# Antibody Fv variants against a Spo0E family phosphatase

A tyrosine near the end of a helix is the only aromatic residue in this binding site, which otherwise mixes aliphatic side chains with charged and polar ones. The target is the Spo0E family sporulation regulatory protein-aspartic acid phosphatase from Anaerobacillus.

Target sequence: MHRDLKNKKMLEEIETARKKMIQLAYENPLNSKEVVDASTKLDKLLNVYNNIDISKKAKTLVHS

Starting Fv: VH: QITLKESGPTLVKPTQTLTLTCTFSGFSLSAGFVAVSWIRQPPGKALEWLASIYGEDIVFNNPSLKSRLTVTKDTSKNQVVLTMTNMDPVDTATYYCARLLLLPTLTLVMDVWGQGTLVTVSS VL: DIQMTQSPSSLSTSVGDRVTITCRASQGIINNLAWYQQKPGKAPKLLIYAASTLQSGVASRFSGSGSGTDFTFTISSLQPEDVATYFCQQYRNIRTTFGQGTKLEIK

Folding the sequences together gives this model.
Amino acid sequence: MHRDLKNKKMLEEIETARKKMIQLAYENPLNSKEVVDASTKLDKLLNVYNNIDISKKAKTLVHS
Amino acid sequence: QITLKESGPTLVKPTQTLTLTCTFSGFSLSAGFVAVSWIRQPPGKALEWLASIYGEDIVFNNPSLKSRLTVTKDTSKNQVVLTMTNMDPVDTATYYCARLLLLPTLTLVMDVWGQGTLVTVSS
Amino acid sequence: DIQMTQSPSSLSTSVGDRVTITCRASQGIINNLAWYQQKPGKAPKLLIYAASTLQSGVASRFSGSGSGTDFTFTISSLQPEDVATYFCQQYRNIRTTFGQGTKLEIK
Repeated sequence: MHRDLKNKKMLEEIETARKKMIQLAYENPLNSKEVVDASTKLDKLLNVYNNIDISKKAKTLVHS
Repeated sequence: QITLKESGPTLVKPTQTLTLTCTFSGFSLSAGFVAVSWIRQPPGKALEWLASIYGEDIVFNNPSLKSRLTVTKDTSKNQVVLTMTNMDPVDTATYYCARLLLLPTLTLVMDVWGQGTLVTVSS
Repeated sequence: DIQMTQSPSSLSTSVGDRVTITCRASQGIINNLAWYQQKPGKAPKLLIYAASTLQSGVASRFSGSGSGTDFTFTISSLQPEDVATYFCQQYRNIRTTFGQGTKLEIK
């Protein structure tokens, strides 16, 4: 019960951060400080939830 | 193995609504920096980005299409559905779905594409 | 939106020749540019991103250069399997646009 609620809150935080990053990427250049800061926040949340280095995951997706 | 495939009608009459389904495998929209994008290519013309769906339900449409587009996801079937209203002969094109990678710092590329489906709009 | 203009529209040349295709953006895009190859009846294949970075598994005869508004795609020595239409894509932001394509044929 407490673990399920904590996981639900973490997933909601991830989706909020994803929405924020995508909205900023729609309005700003992808290399702008706004987008980079938002994507960095999302990376950190994904690492906590999945315990995975996001730079390695992103590299794998591009190169695989 | 990452794959995407478009399905739906190949002939549509003017004013009708087009519904296309993208069935994909080998990746999930729930994690990471991936989306499914819809792109079309009129015969002999440039590719045109239509819409992208990120995560569960974050959708961005090409504003030039005046909200004619709706994109939804069927999470149980690894499917993304494009609906485009009020079809006109100028909308005749090959329609593709593709995996879009948005890397954290600088890259937004379509690294895997479906084979495409030609949709003809005529009376 | 940012318009991408390619030149030439078509090109016919010989095996072994150097091929150069250009894209011009209507406003600065730094290096947020990709190149795709599309063979007849097939979907596009990503060749180059970030203006000059080769995608994994892409032959070294393909290269890209440029920044800002002017970009060049080069095939150092044309091979028979390179017959295709080539497109650039700008991704300065999520509202990505494509060049109209350059059809490459062999004489």

All structures and binding outcomes here were computed, and none was measured. Binder residues are marked VH or VL, and numbering runs sequentially along each chain, not by an antibody scheme. Each design was built on the best design so far and compared with it.

## 1. VH I58K

The VH I58K variant's predicted affinity for the target decreased, so the starting design was kept. In CDR-H2, the isoleucine had rested against target R18, K19 and I22. With lysine, the complex could not be placed reliably. A positive charge beside two basic target residues was probably a poor exchange for nonpolar contact.

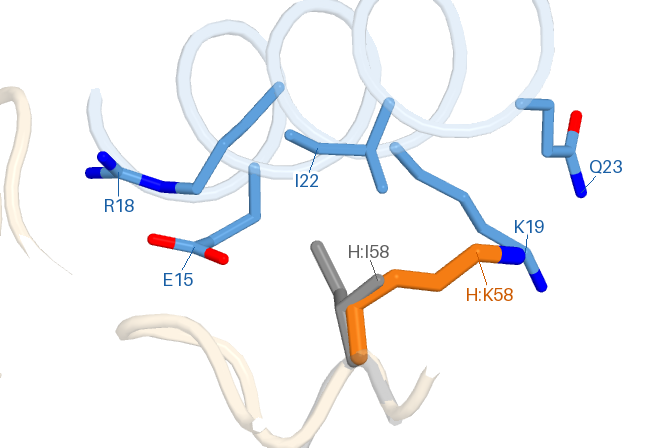
VH I58K laid onto the earlier pose near target R18, K19 and I22, with the old side chain gray, the new one orange and target residues blue. In every panel, a dashed line is a polar contact in that particular model; the description keeps to bonds found in a majority of the models.

## 2. VH F33L and Y54W

The verdict on VH F33L with Y54W was improved predicted binding, and both replacements were carried forward. In CDR-H1, phenylalanine had touched target M21, L42, D43 and L46. Leucine kept M21 and L42 and exchanged the others for R18 and I22. In CDR-H2, tryptophan met target I22 as tyrosine had, while the backbone of VH S30 lost its hydrogen bond to target R18. Closer nonpolar packing around I22 may explain the gain, but neither replacement was tested alone.

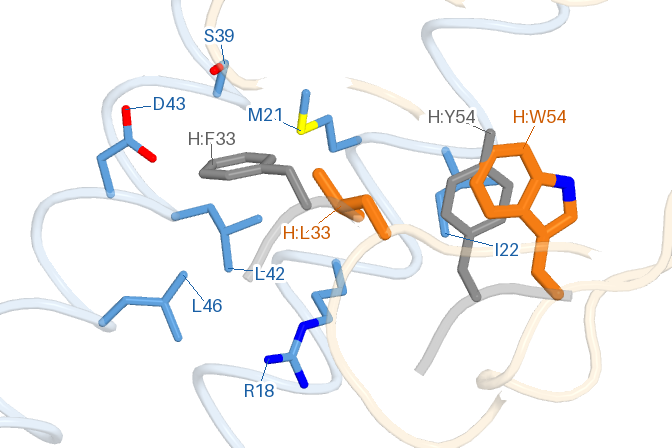
VH F33L and Y54W with target R18, M21, I22, L42, D43 and L46.

## 3. VH L33G

Modelling VH L33G suggested poorer binding, and leucine stayed. Glycine only grazed target R18, giving up the contacts with M21, I22 and L42. Nearby, VH E56 reached target I22 and VH I58 took over target Q23 from VH F60, while VH L102 left target L30. These shifts apparently could not make up for the missing hydrophobic side chain.

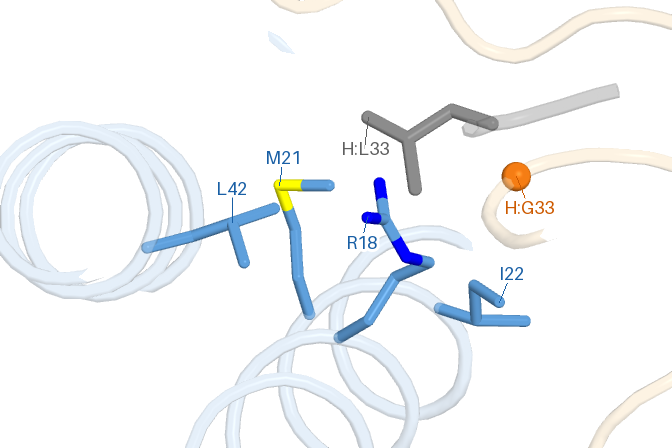
VH L33G with target R18, M21, I22 and L42.

## 4. VH F60N

The VH F60N variant was predicted to associate about as readily as the best design so far, and was not adopted. The CDR-H2 phenylalanine had spanned target I22, Q23 and Y26, whereas asparagine reached only Y26. VH L102 and L106 also lost contact with target L30 and V36, respectively. A new hydrogen bond from the VH N61 backbone to target Y26 may have offset these losses.

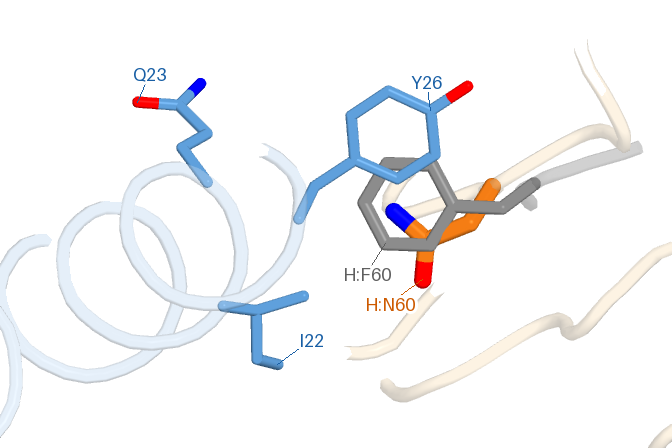
VH F60N with target I22, Q23 and Y26.

## 5. VH L106V

Predicted affinity after VH L106V stood far below that of the best design so far. This CDR-H3 leucine had lain against target L30 and V36, and the valine variant gave no dependable bound structure. Valine is also hydrophobic, but it is shorter and may not have reached that patch. Leucine was retained.

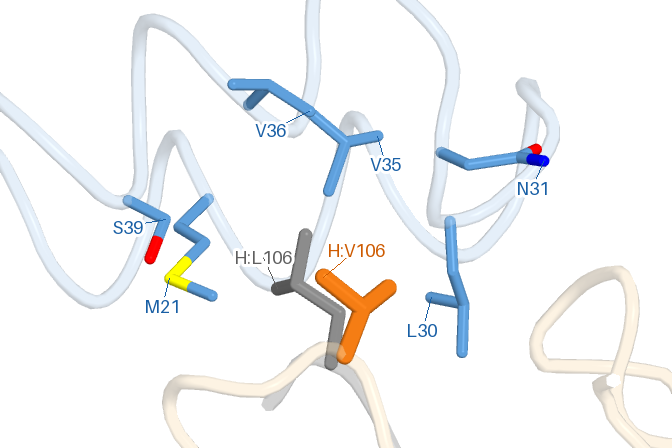
VH L106V laid onto the earlier pose near target L30, V35, V36 and S39.

## 6. VH L108Q

VH L108Q counted as a heavy loser for predicted binding and was dropped. The leucine, also in CDR-H3, had only brushed target L30, yet the glutamine variant had no trustworthy placement. So light a contact does not explain so large a loss. A polar amide may have been costly to bury, or may have disturbed the loop.

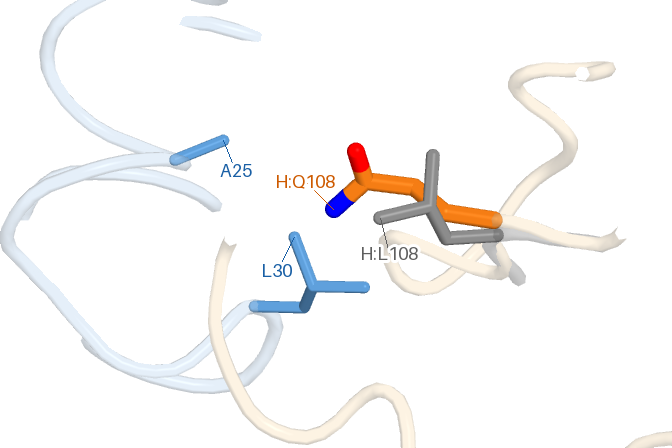
VH L108Q laid onto the earlier pose near target A25 and L30.

## 7. VH E56D and F60L

With VH E56D and F60L, computed affinity decreased sharply, and neither was kept. The CDR-H2 glutamate had touched target K19 while lying near the like charge of target E15, and the phenylalanine had covered target I22, Q23 and Y26. The variant's binding geometry was uncertain. Both replacements kept their chemical class but reduced size, and their effects could not be separated.

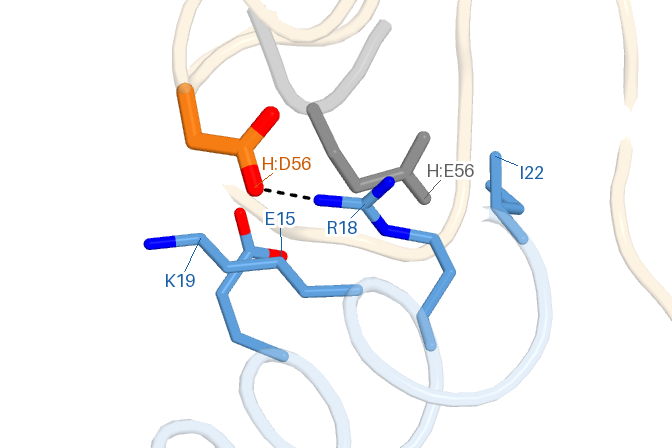
VH E56D with target E15, R18, K19 and I22.

## 8. VH I58V and L106V

The verdict on VH I58V with L106V was greatly reduced predicted binding, and the pair was discarded. VH I58 had contacted target K19 and I22, and VH L106 target L30 and V36. No reliable complex emerged with both shortened. Since L106V alone had caused a large loss, this design said little about valine at VH 58.

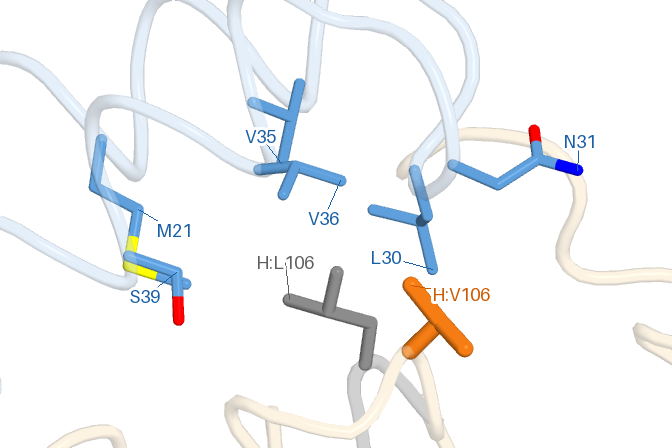
VH L106V laid onto the earlier pose beside target M21, L30, V35 and V36.

## 9. VL I94Y

Modelling VL I94Y suggested much poorer binding, so isoleucine remained. This CDR-L3 residue had nestled against target I22, A25 and Y26, with a hydrogen bond between its backbone and that of A25. The tyrosine variant could not be positioned with confidence. Its long, rigid ring plausibly did not fit where the two backbones came so close.

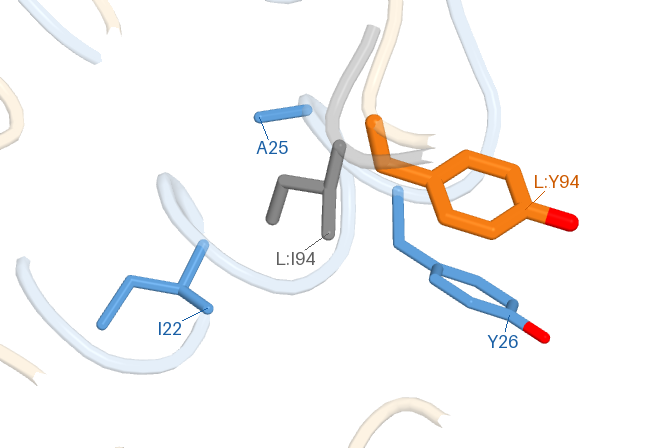
VL I94Y with target I22, A25 and Y26.

## 10. VH L33G and I58L

The variant with VH L33G and I58L was predicted to associate less readily than the best design so far, and was set aside. Leucine at VH 58 preserved the contacts with target K19 and I22. Glycine again lost target M21, I22 and L42 and scarcely met R18, and VH L102 again left target L30. The resemblance to design 3 pointed to glycine as the likely cause.

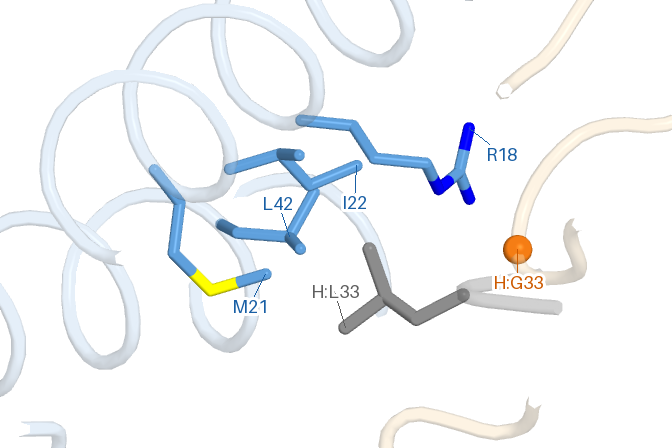
VH L33G beside target R18, M21, I22 and L42.

## 11. VL R95Q

Predicted affinity after VL R95Q stood below that of the best design so far, and arginine was kept. Both residues at this CDR-L3 position leaned on target Y26 and hydrogen-bonded to its backbone. VL N93 gained a bond to the same backbone, while VH L33 lost target L42. The preserved local contacts do not explain the decline, although arginine's length or charge near target E27 may have mattered.

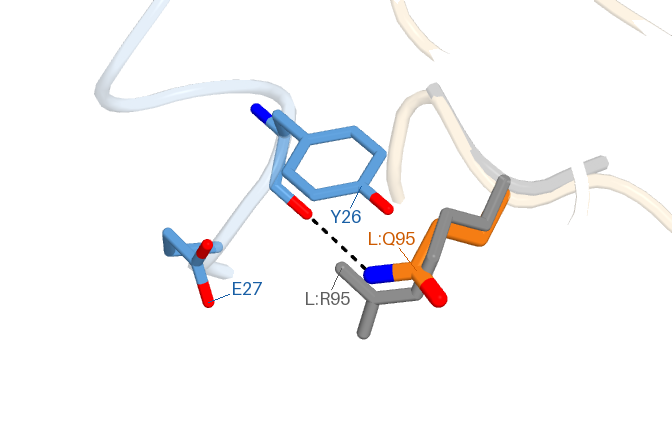
VL R95Q with target Y26 and E27.

## 12. VL R95F

VL R95F was a loser for predicted binding by a wide margin and went no further. Where arginine had both contacted and hydrogen-bonded to target Y26, phenylalanine yielded no credible bound arrangement. Its ring cannot donate that bond, which may be why it fared worse than glutamine.

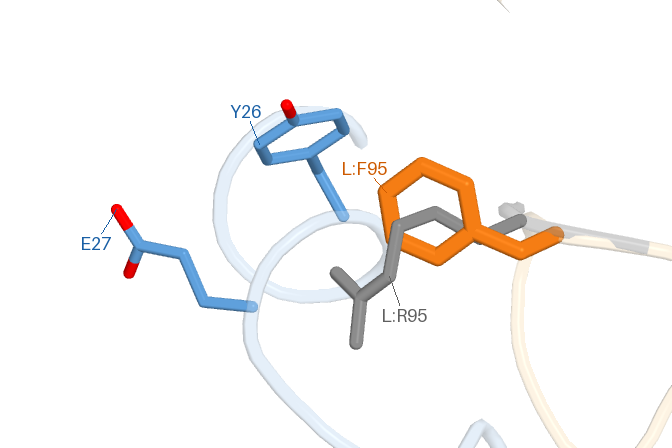
VL R95F with target Y26 and E27.

## 13. VH L33T

The VH L33T variant's modelled affinity decreased steeply, so leucine stayed. Its contacts with target R18, M21, I22 and L42 gave way to an unresolved binding mode. A short, branched side chain bearing a hydroxyl probably suited this greasy patch poorly, though the contacts do not show why threonine cost more than glycine.

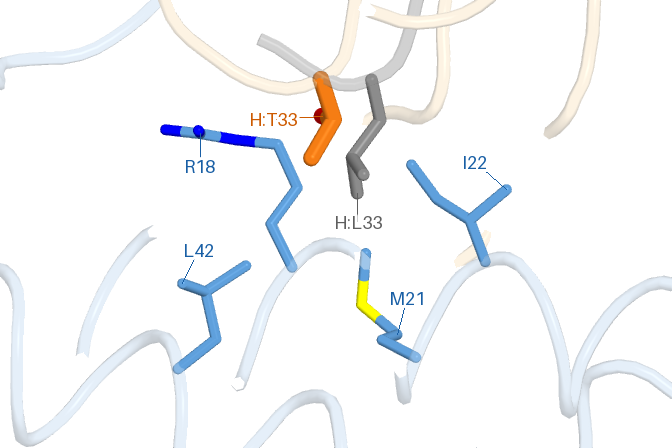
VH L33T with target R18, M21, I22 and L42.

## 14. VH L33Y and E56M

The verdict on VH L33Y with E56M was much weaker predicted binding, and both were rejected. The leucine had covered the patch around target M21 and L42, and the glutamate had touched target K19. Methionine removed a negative charge near target E15, yet no convincing complex resulted. Phenylalanine had been accommodated at VH 33 in the starting design, so tyrosine's hydroxyl was a suspect, but neither replacement was isolated.

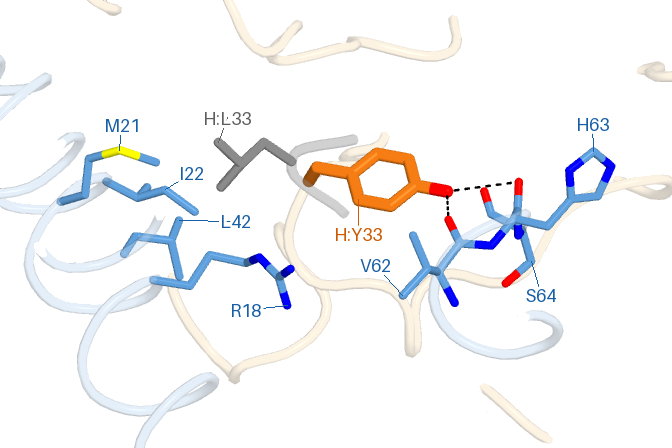
VH L33Y with target R18, M21, I22, L42 and V62.

## 15. VH I58L

Modelling VH I58L suggested better binding, and this became the best design so far. Leucine touched target K19 and I22 just as isoleucine had, so the contacts alone do not explain the gain. Moving the branch one carbon outward may have eased the fit. In design 10, the accompanying glycine had apparently masked this benefit.

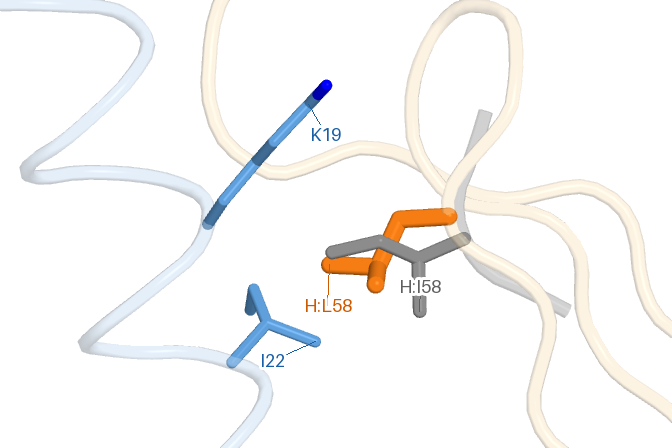
VH I58L with target K19 and I22.

## 16. VL Y91F

The VL Y91F variant was predicted to associate more readily than the best design so far, and took its place. Both rings at this CDR-L3 position made only glancing contact with target L30. No new interaction accounted for the improvement, but removing the hydroxyl may have suited nonpolar surroundings.

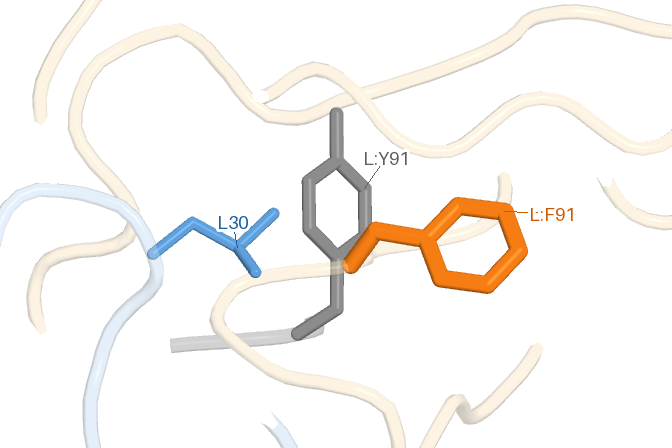
VL Y91F with target L30.

## 17. VH L103I and L106I

Predicted affinity after VH L103I and L106I stood about level with that of the best design so far, which was retained. Neither residue at VH 103, in CDR-H3, engaged the target consistently. VH L106 had by now settled against target V35, V36 and S39, and isoleucine added M21 and L30. Meanwhile, the VH G32 backbone lost its hydrogen bond to target R18, possibly cancelling the benefit of broader packing.

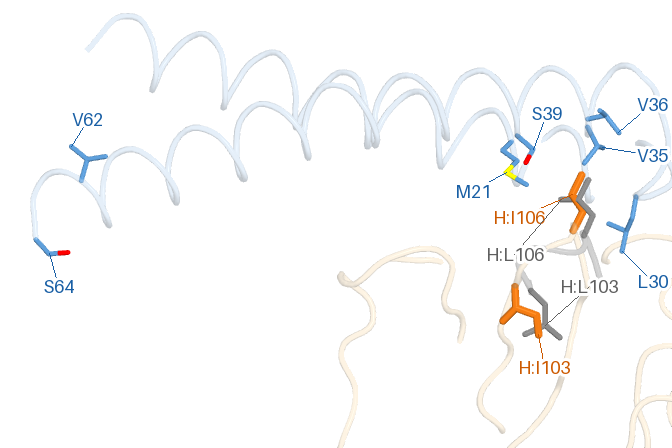
VH L106I and L103I with target M21, L30, V35, V36, S39 and V62.

## The best design overall

Design 16 ranked highest, carrying VH F33L, Y54W and I58L with VL Y91F. Its predicted binding was far better than that of the starting design, and its interface was modelled with moderate confidence.

Final Fv: VH: QITLKESGPTLVKPTQTLTLTCTFSGFSLSAGLVAVSWIRQPPGKALEWLASIWGEDLVFNNPSLKSRLTVTKDTSKNQVVLTMTNMDPVDTATYYCARLLLLPTLTLVMDVWGQGTLVTVSS VL: DIQMTQSPSSLSTSVGDRVTITCRASQGIINNLAWYQQKPGKAPKLLIYAASTLQSGVASRFSGSGSGTDFTFTISSLQPEDVATYFCQQFRNIRTTFGQGTKLEIK

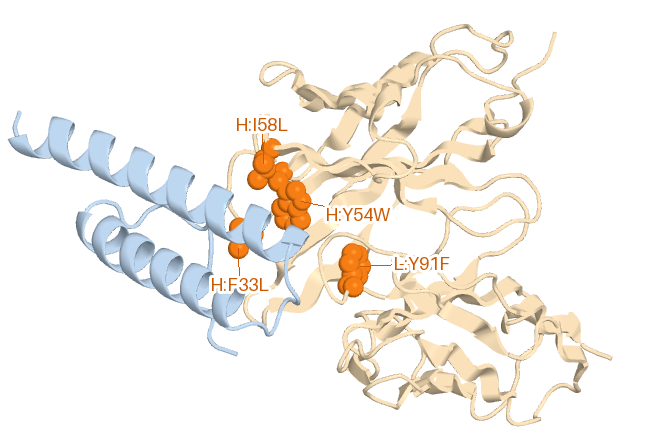
The whole final complex, with the target pale blue, the binder pale orange and side chains that differ from the start as orange spheres.

## What this target wants from a binder

The predictions favored a close-fitting nonpolar surface around target I22, supplied by VH L33, W54, L58 and F60 and by VL I94. Leucine was preferred at VH 58 and, alongside tryptophan at VH 54, at VH 33. VH 60 also tolerated asparagine. The patch around target L30 and V36 favored leucine or isoleucine at VH 106, leucine at VH 108 and phenylalanine at VL 91.

Polar contacts framed this surface in the final model. VL R92 and I94 paired their backbones with those of target L30 and A25, and arginine, the preferred residue at VL 95, bonded to the backbone of target Y26. The VH G32 backbone bonded to target R18, and VH D57 formed a salt bridge with target K19.

The predictions disfavored glycine or threonine at VH 33, lysine at VH 58, valine at VH 106, glutamine at VH 108, tyrosine at VL 94, and glutamine or phenylalanine at VL 95. They favored adjusting the shape of hydrophobic side chains while keeping their reach to the target and their nonpolar character.